Designing a minibinder against a Lactobacillus Smr/MutS family protein

The target, an Smr/MutS family protein from Lactobacillus or one domain of it: RQKQQAQRRATSASRSSRARSSLDLRGQRYEEAMVNLDRYFDTILLSGLSTVTIIHGIGTGAIRQGVQQYLKRNKHVKTYSYAPANEGGTGATIVTLK

The starting minibinder, 89 residues long: GNDDEELDRIIERRGQALERRFRRYRNRGLRPIARELRELDRELLRQLGLPPPGEEEEEEEEENATPEEVESLFRVFYYWLGKLRRARA

Folding the sequences together gives this model.
Amino acid sequence: RQKQQAQRRATSASRSSRARSSLDLRGQRYEEAMVNLDRYFDTILLSGLSTVTIIHGIGTGAIRQGVQQYLKRNKHVKTYSYAPANEGGTGATIVTLK
Amino acid sequence: GNDDEELDRIIERRGQALERRFRRYRNRGLRPIARELRELDRELLRQLGLPPPGEEEEEEEEENATPEEVESLFRVFYYWLGKLRRARA
Repeated sequence: RQKQQAQRRATSASRSSRARSSLDLRGQRYEEAMVNLDRYFDTILLSGLSTVTIIHGIGTGAIRQGVQQYLKRNKHVKTYSYAPANEGGTGATIVTLK
Repeated sequence: GNDDEELDRIIERRGQALERRFRRYRNRGLRPIARELRELDRELLRQLGLPPPGEEEEEEEEENATPEEVESLFRVFYYWLGKLRRARA
């Protein structure tokens, strides 16, 4: 009975996780972008995703630098690197979670 | 520590004073409120080890100081203040 409910919840979480495999921060102010990034990580760590993409843009570089500093210090991040050129290049960062 | 708690209290009091000004005079002094609130947000980010925004972002934000933007800055302020307090608890 408990197992059936847990399986149903896990299935629903899986669908929600698929919908949230990328986060787009472009056009946001730096402080708001960092809040959204932090909230995003709280959510995806419960989702079971292993790879996510953070779209930050190039612009002044502030959001890009903030994202990379955040990822460097986040204990749940295994690796991160810029996306391939046809997937956003240096305007996006692909993150592998532990 | 006592120094950390005192700093948090000072930052909170400054933010609350700005919020009282904003609520009382919503159509006046938005640029100074937004500027000072961004400074408080930067201090909170520094305490959490995150880099502050660049100078170019500051110039754009001053040009776009609206009541809605000031509301957003307060949401950001209380988010990071709460995060910092939990990290120190």

The site is mostly helical. The binder's fourth helix lies against target M34 and V35 and the charged residues around them, while a binder loop reaches target Y30, G66, Q69, Y70 and R73. All structures and binding effects here come from computation, not experiment. Each candidate is made from, and compared with, the best design so far, called the template.

1. Problem: Binder E61, in helix 3, has no steady target contact, while K83, in helix 4, forms salt bridges with target D38 and D42. What do E61R and K83F do together? Solution: The modelled interface deteriorates. F83 rests against D38 without the salt bridges, and R61 sits near the positive target R29. Either change could be responsible, and neither is kept.

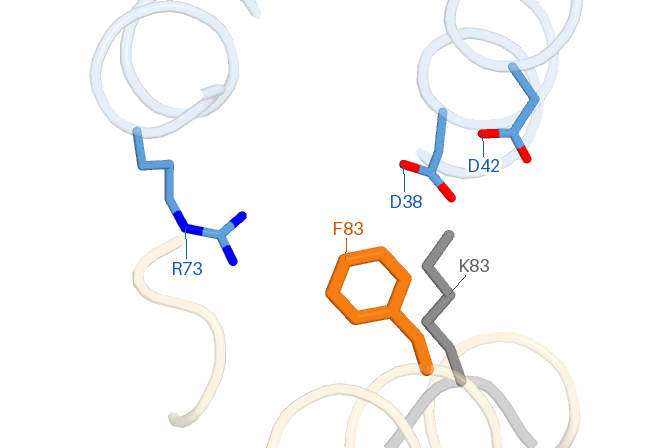
K83F beside target D38, D42 and R73, with the old side chain gray, the new one orange and target residues blue. Only one of the repeated predictions is pictured each time, with dashes for its possible hydrogen bonds; the discussion ignores those that don't recur across predictions.

2. Problem: L50, in the binder's loop, lies against target Y70. How does the shorter side chain of L50V fare? Solution: The candidate is predicted to bind more tightly and becomes the template. V50 only grazes target M34, Y70 and R73, so its contacts do not explain the gain.

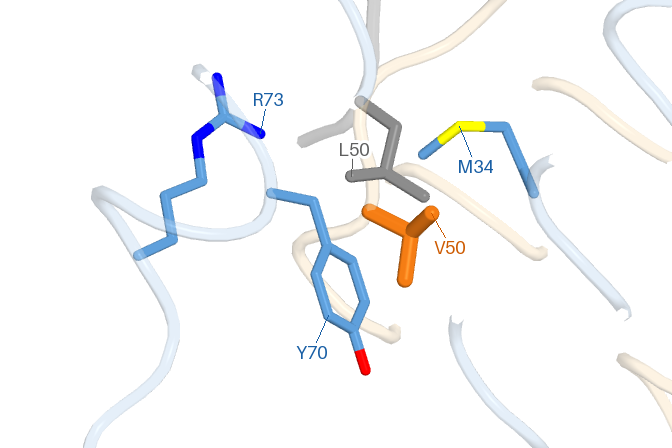
L50V beside target M34, Y70 and R73.

3. Problem: Binder loop residue G54 makes no lasting contact with the target. What follows from G54P? Solution: The modelled interface improves, and the change is kept. P54 meets target A62, and its ring may also stiffen the loop in a useful shape.

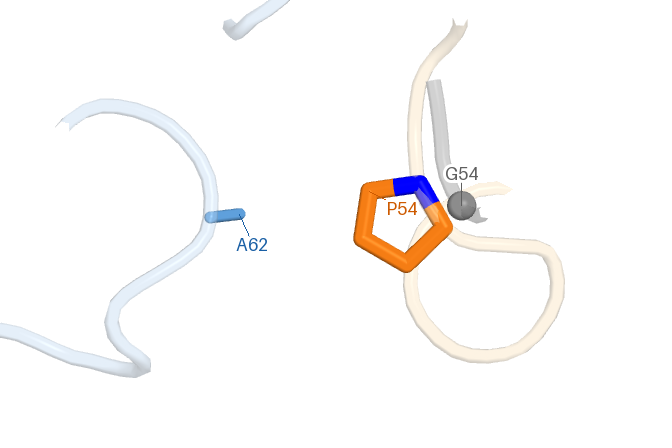
G54P next to target A62.

4. Problem: Binder E61 now forms a salt bridge with target R29, while lying near the negative target E31. What does E61P do? Solution: This is a poorer predicted binder, so the template stands. P61 holds no steady contact. The missing bridge may matter, and proline may also disturb helix 3.

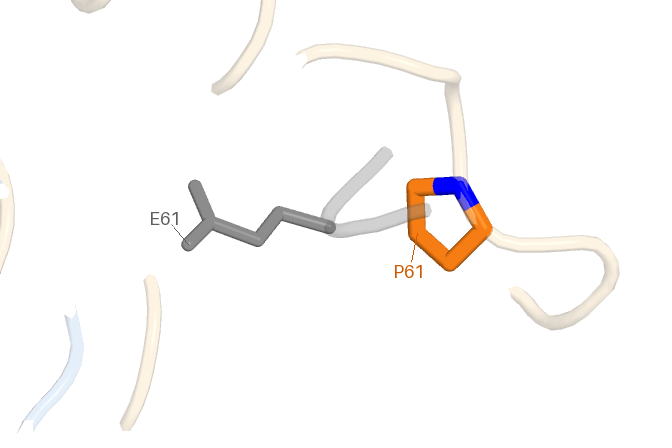
E61P, with the old binder laid onto the new pose and no target residue near enough to draw.

5. Problem: V76, in binder helix 4, touches target E31, E32 and V35. What is the effect of V76N? Solution: It is expected to reduce affinity sharply and is dropped. N76 still reaches E31 and V35, but binder L73 loses contact with E31. A polar amide probably suits this snug spot less well than valine.

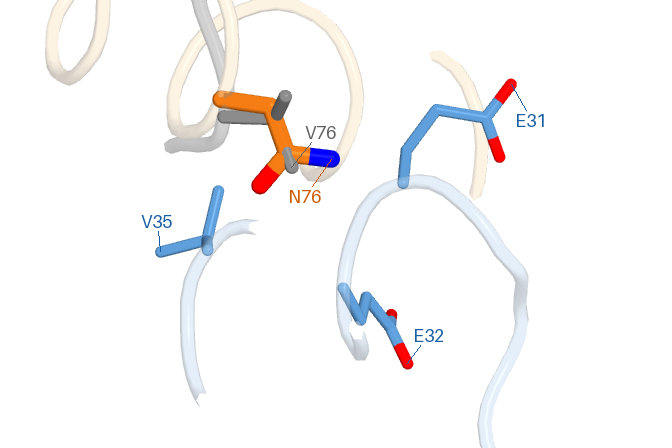
V76N among target E31, E32 and V35.

6. Problem: Binder loop residue P53 rests on target Y30, and E69, in helix 4, packs against target R29 and pairs with its charge. What happens with P53I and E69D? Solution: The modelled interface deteriorates severely, and the template stays. No reliable bound arrangement emerges. The shorter aspartate might fall short of R29, but this pair cannot separate the two effects.

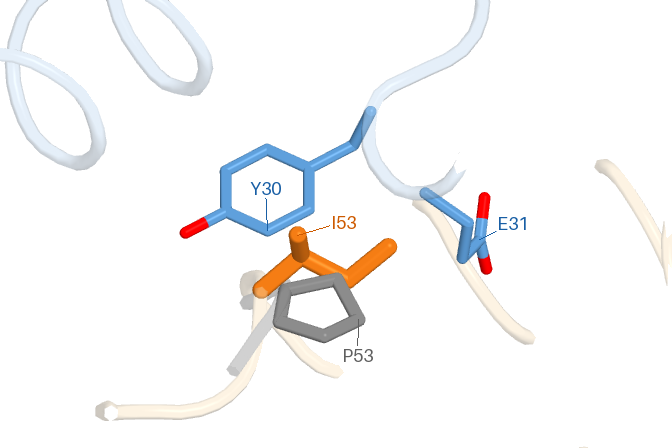
P53I laid onto the earlier design's pose, with target Y30 and E31.

7. Problem: R38, in binder helix 2, bridges to target E31 but lies near the positive target R29. How does the charge reversal R38D turn out? Solution: The candidate is predicted to bind much more weakly and is set aside. The aspartate has no steady contact, and binder E57 and L73 lose their contacts with target T60 and E31, respectively. The long arginine may help seat this whole region.

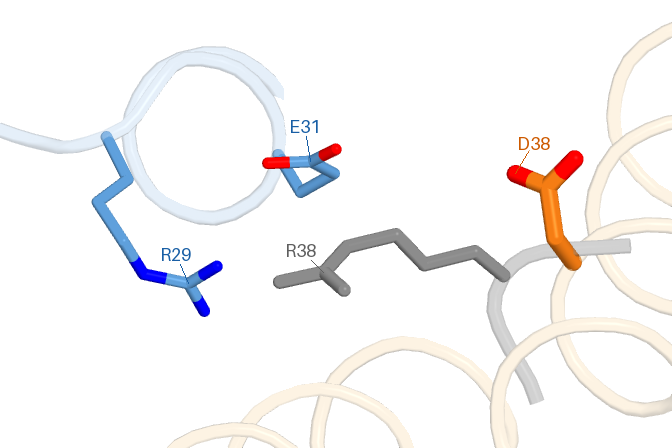
R38D with target R29 and E31.

8. Problem: Y79, in binder helix 4, lies across target V35, D38 and R39, hydrogen bonding to D38 and the R39 backbone. What does Y79K bring? Solution: It gives a far poorer predicted binder, so tyrosine stays. The binder's placement becomes uncertain. Lysine could in principle pair with D38, but apparently cannot replace the broad ring and its hydroxyl.

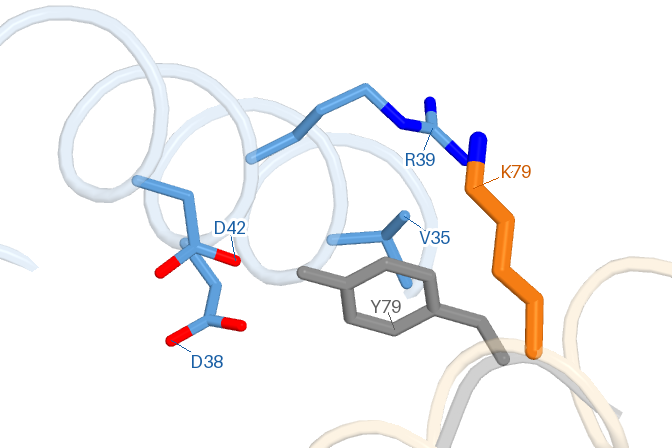
Y79K laid onto the earlier design's pose, with target V35, D38, R39 and D42.

9. Problem: Binder K83 pairs with target D38 and D42. What comes of K83D? Solution: The change is expected to reduce affinity greatly and is rejected. No dependable binding mode appears, plausibly because a negative side chain now faces two other carboxylates.

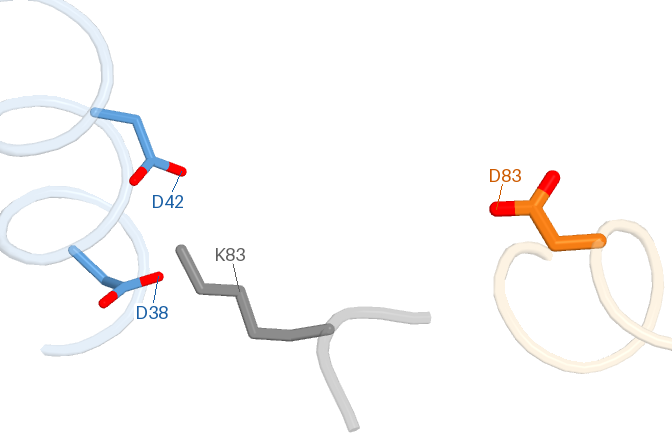
K83D laid onto the earlier design's pose, with target D38 and D42.

10. Problem: Binder loop residue P51 nestles among target M34, G66, Q69 and Y70, with a backbone hydrogen bond to Y30. How does P51V compare? Solution: The modelled interface deteriorates markedly, so proline remains. V51 keeps the hydrogen bond but packs only against Q69, and binder P52 loses its own bond to Y30. Proline's ring likely both fills this hollow and positions the neighbouring backbone.

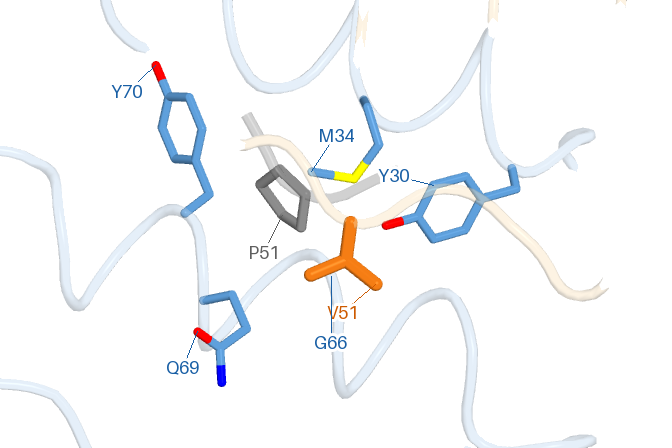
P51V among target Y30, M34, G66, Q69 and Y70.

11. Problem: G49, in the binder's loop, makes a backbone hydrogen bond to target R73. What does G49E do? Solution: Predicted binding is about the same, and the template keeps glycine. E49 merely brushes R73, so the opposite charges yield no steady salt bridge.

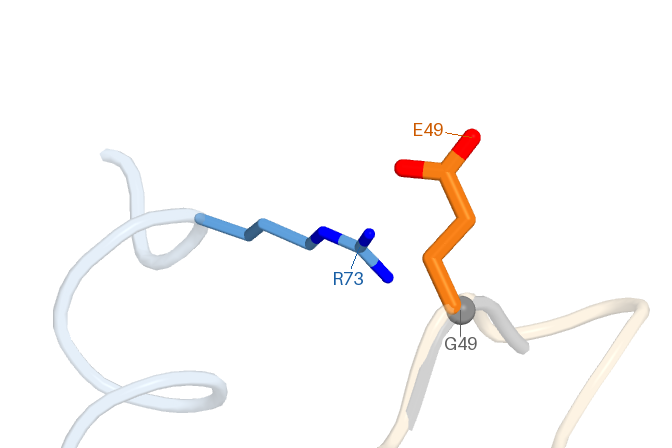
G49E near target R73.

12. Problem: Binder loop residue P52 hydrogen bonds through its backbone to target Y30, while E59, in helix 3, has no steady contact. What results from P52V with E59A? Solution: The candidate is predicted to bind more weakly, and neither change is kept. V52 hardly reaches Y30, A59 makes no steady contact, and binder R38 and L73 let go of target E31. A looser loop is plausible, though E59A may contribute.

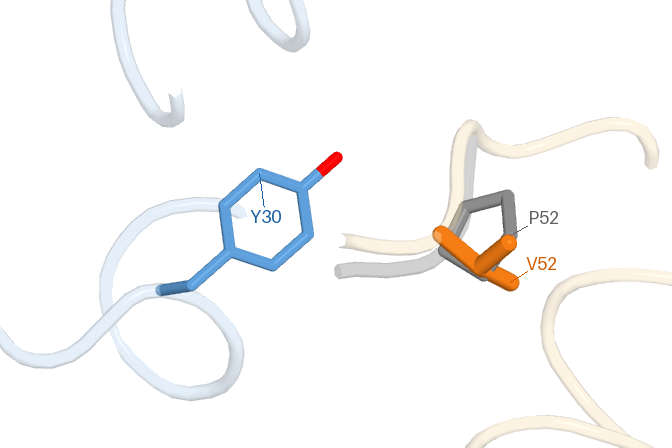
P52V beside target Y30.

13. Problem: Binder E39, in helix 2, has no steady target contact, and P53 lies against target Y30. How do E39R and P53I fare together? Solution: They give a better predicted binder, which becomes the template. I53 touches target Y30 and E31, binder P54 gains contact with Y30, and binder R39 finds no steady partner. The added packing may explain the gain, though neither change is isolated. Isoleucine is evidently tolerable here, which casts suspicion on E69D in candidate 6.

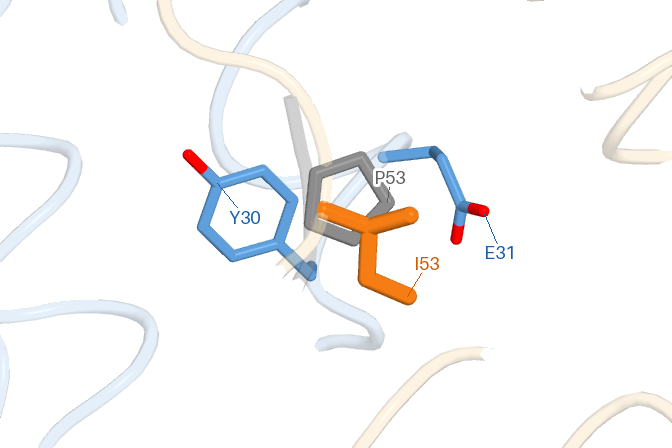
P53I with target Y30 and E31.

14. Problem: E58, in binder helix 3, has no regular partner on the target. What is the effect of E58A? Solution: It is expected to enhance affinity and is carried forward. A58 has no partner either, so contacts offer no explanation. Alanine may steady this glutamate-rich helix by easing internal repulsion.

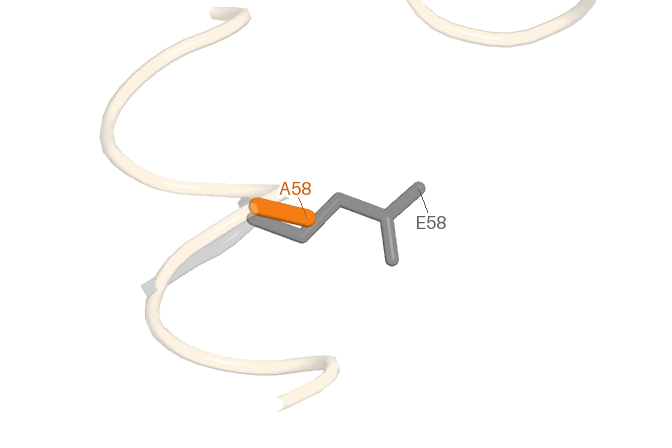
E58A, with no target residue near enough to draw.

15. Problem: Binder K83 still bridges to target D38 and D42. What happens with the uncharged side chain of K83L? Solution: The candidate is predicted to bind far more weakly, so lysine stays. The binder cannot be placed with confidence. Every candidate lacking this lysine falls behind, suggesting that the acidic pair favors a positive partner.

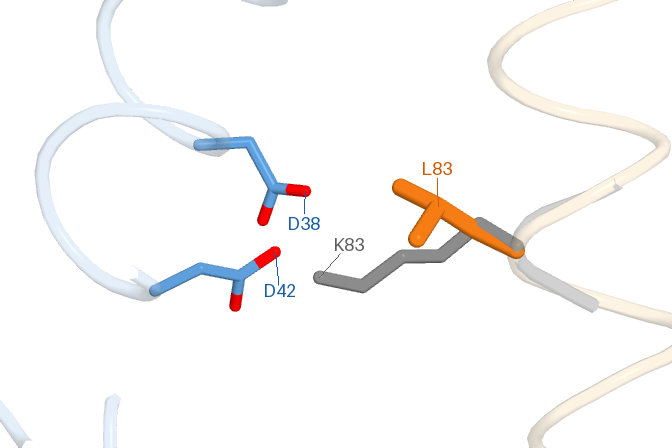
K83L laid onto the earlier design's pose, with target D38 and D42.

16. Problem: E57, in binder helix 3, hydrogen bonds to target T60. Where does E57L lead? Solution: Expected affinity is essentially unchanged, and the template stands. L57 lightly touches target Y30 and A62, while binder P54 loses contact with A62. The bond to T60 appears dispensable.

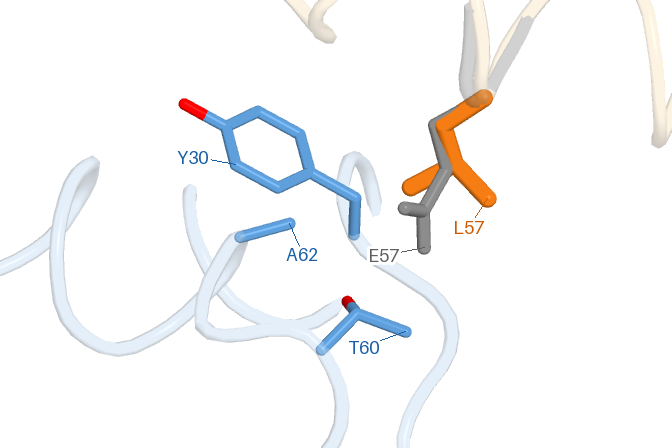
E57L near target Y30, T60 and A62.

17. Problem: W80, in binder helix 4, covers target M34, V35 and D38. How does W80F compare? Solution: The modelled interface deteriorates substantially, and the change is dropped. F80 reaches only V35. Binder V50 and P51 both lose contact with target Y70, and P51 also with M34. The larger tryptophan ring probably supports the loop's packing as well as its own.

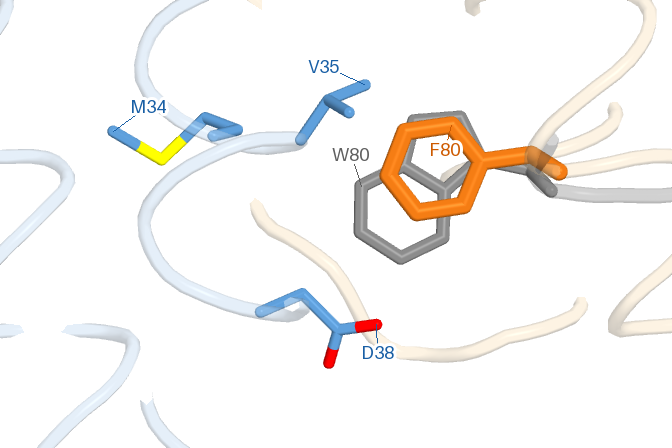
W80F with target M34, V35 and D38.

The best design overall is candidate 14, which carries E39R, L50V, P53I, G54P and E58A and is predicted to bind far more tightly than the start. Its sequence: GNDDEELDRIIERRGQALERRFRRYRNRGLRPIARELRRLDRELLRQLGVPPIPEEEAEEEEENATPEEVESLFRVFYYWLGKLRRARA

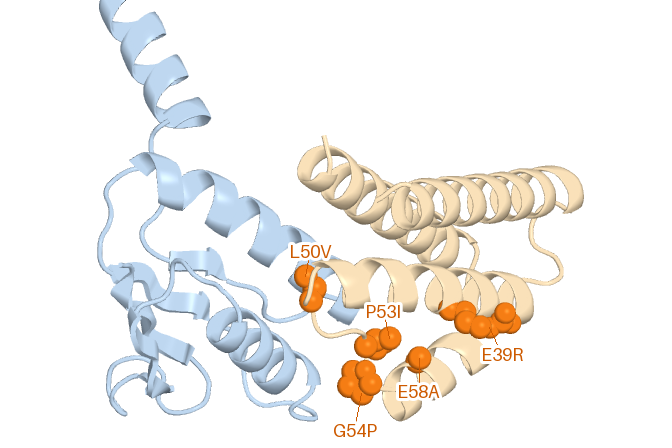
The final complex, with the target pale blue, the binder pale orange and side chains that differ from the start as orange spheres.

The predictions favor a binder that holds this target with a helix and a loop. On binder helix 4, they favor a small nonpolar valine at 76, tyrosine at 79 and tryptophan at 80, all gathered around target V35, and a positive lysine at 83 facing target D38 and D42. On helix 2, they favor arginine at 38 to pair with target E31.

In the binder's loop, the predictions favor valine at 50 and prolines at 51 and 54, packing around target Y70, Y30 and A62. Binder P52, I53 and E69 also belong to the favored design, though the evidence for them comes only from paired changes. Positions with no steady contact, such as binder 58, can matter too. The changes to avoid, by these predictions, are removing the positive charge at binder 38 or 83, making 76 polar, replacing the rings at 51, 79 or 80, and putting proline at 61.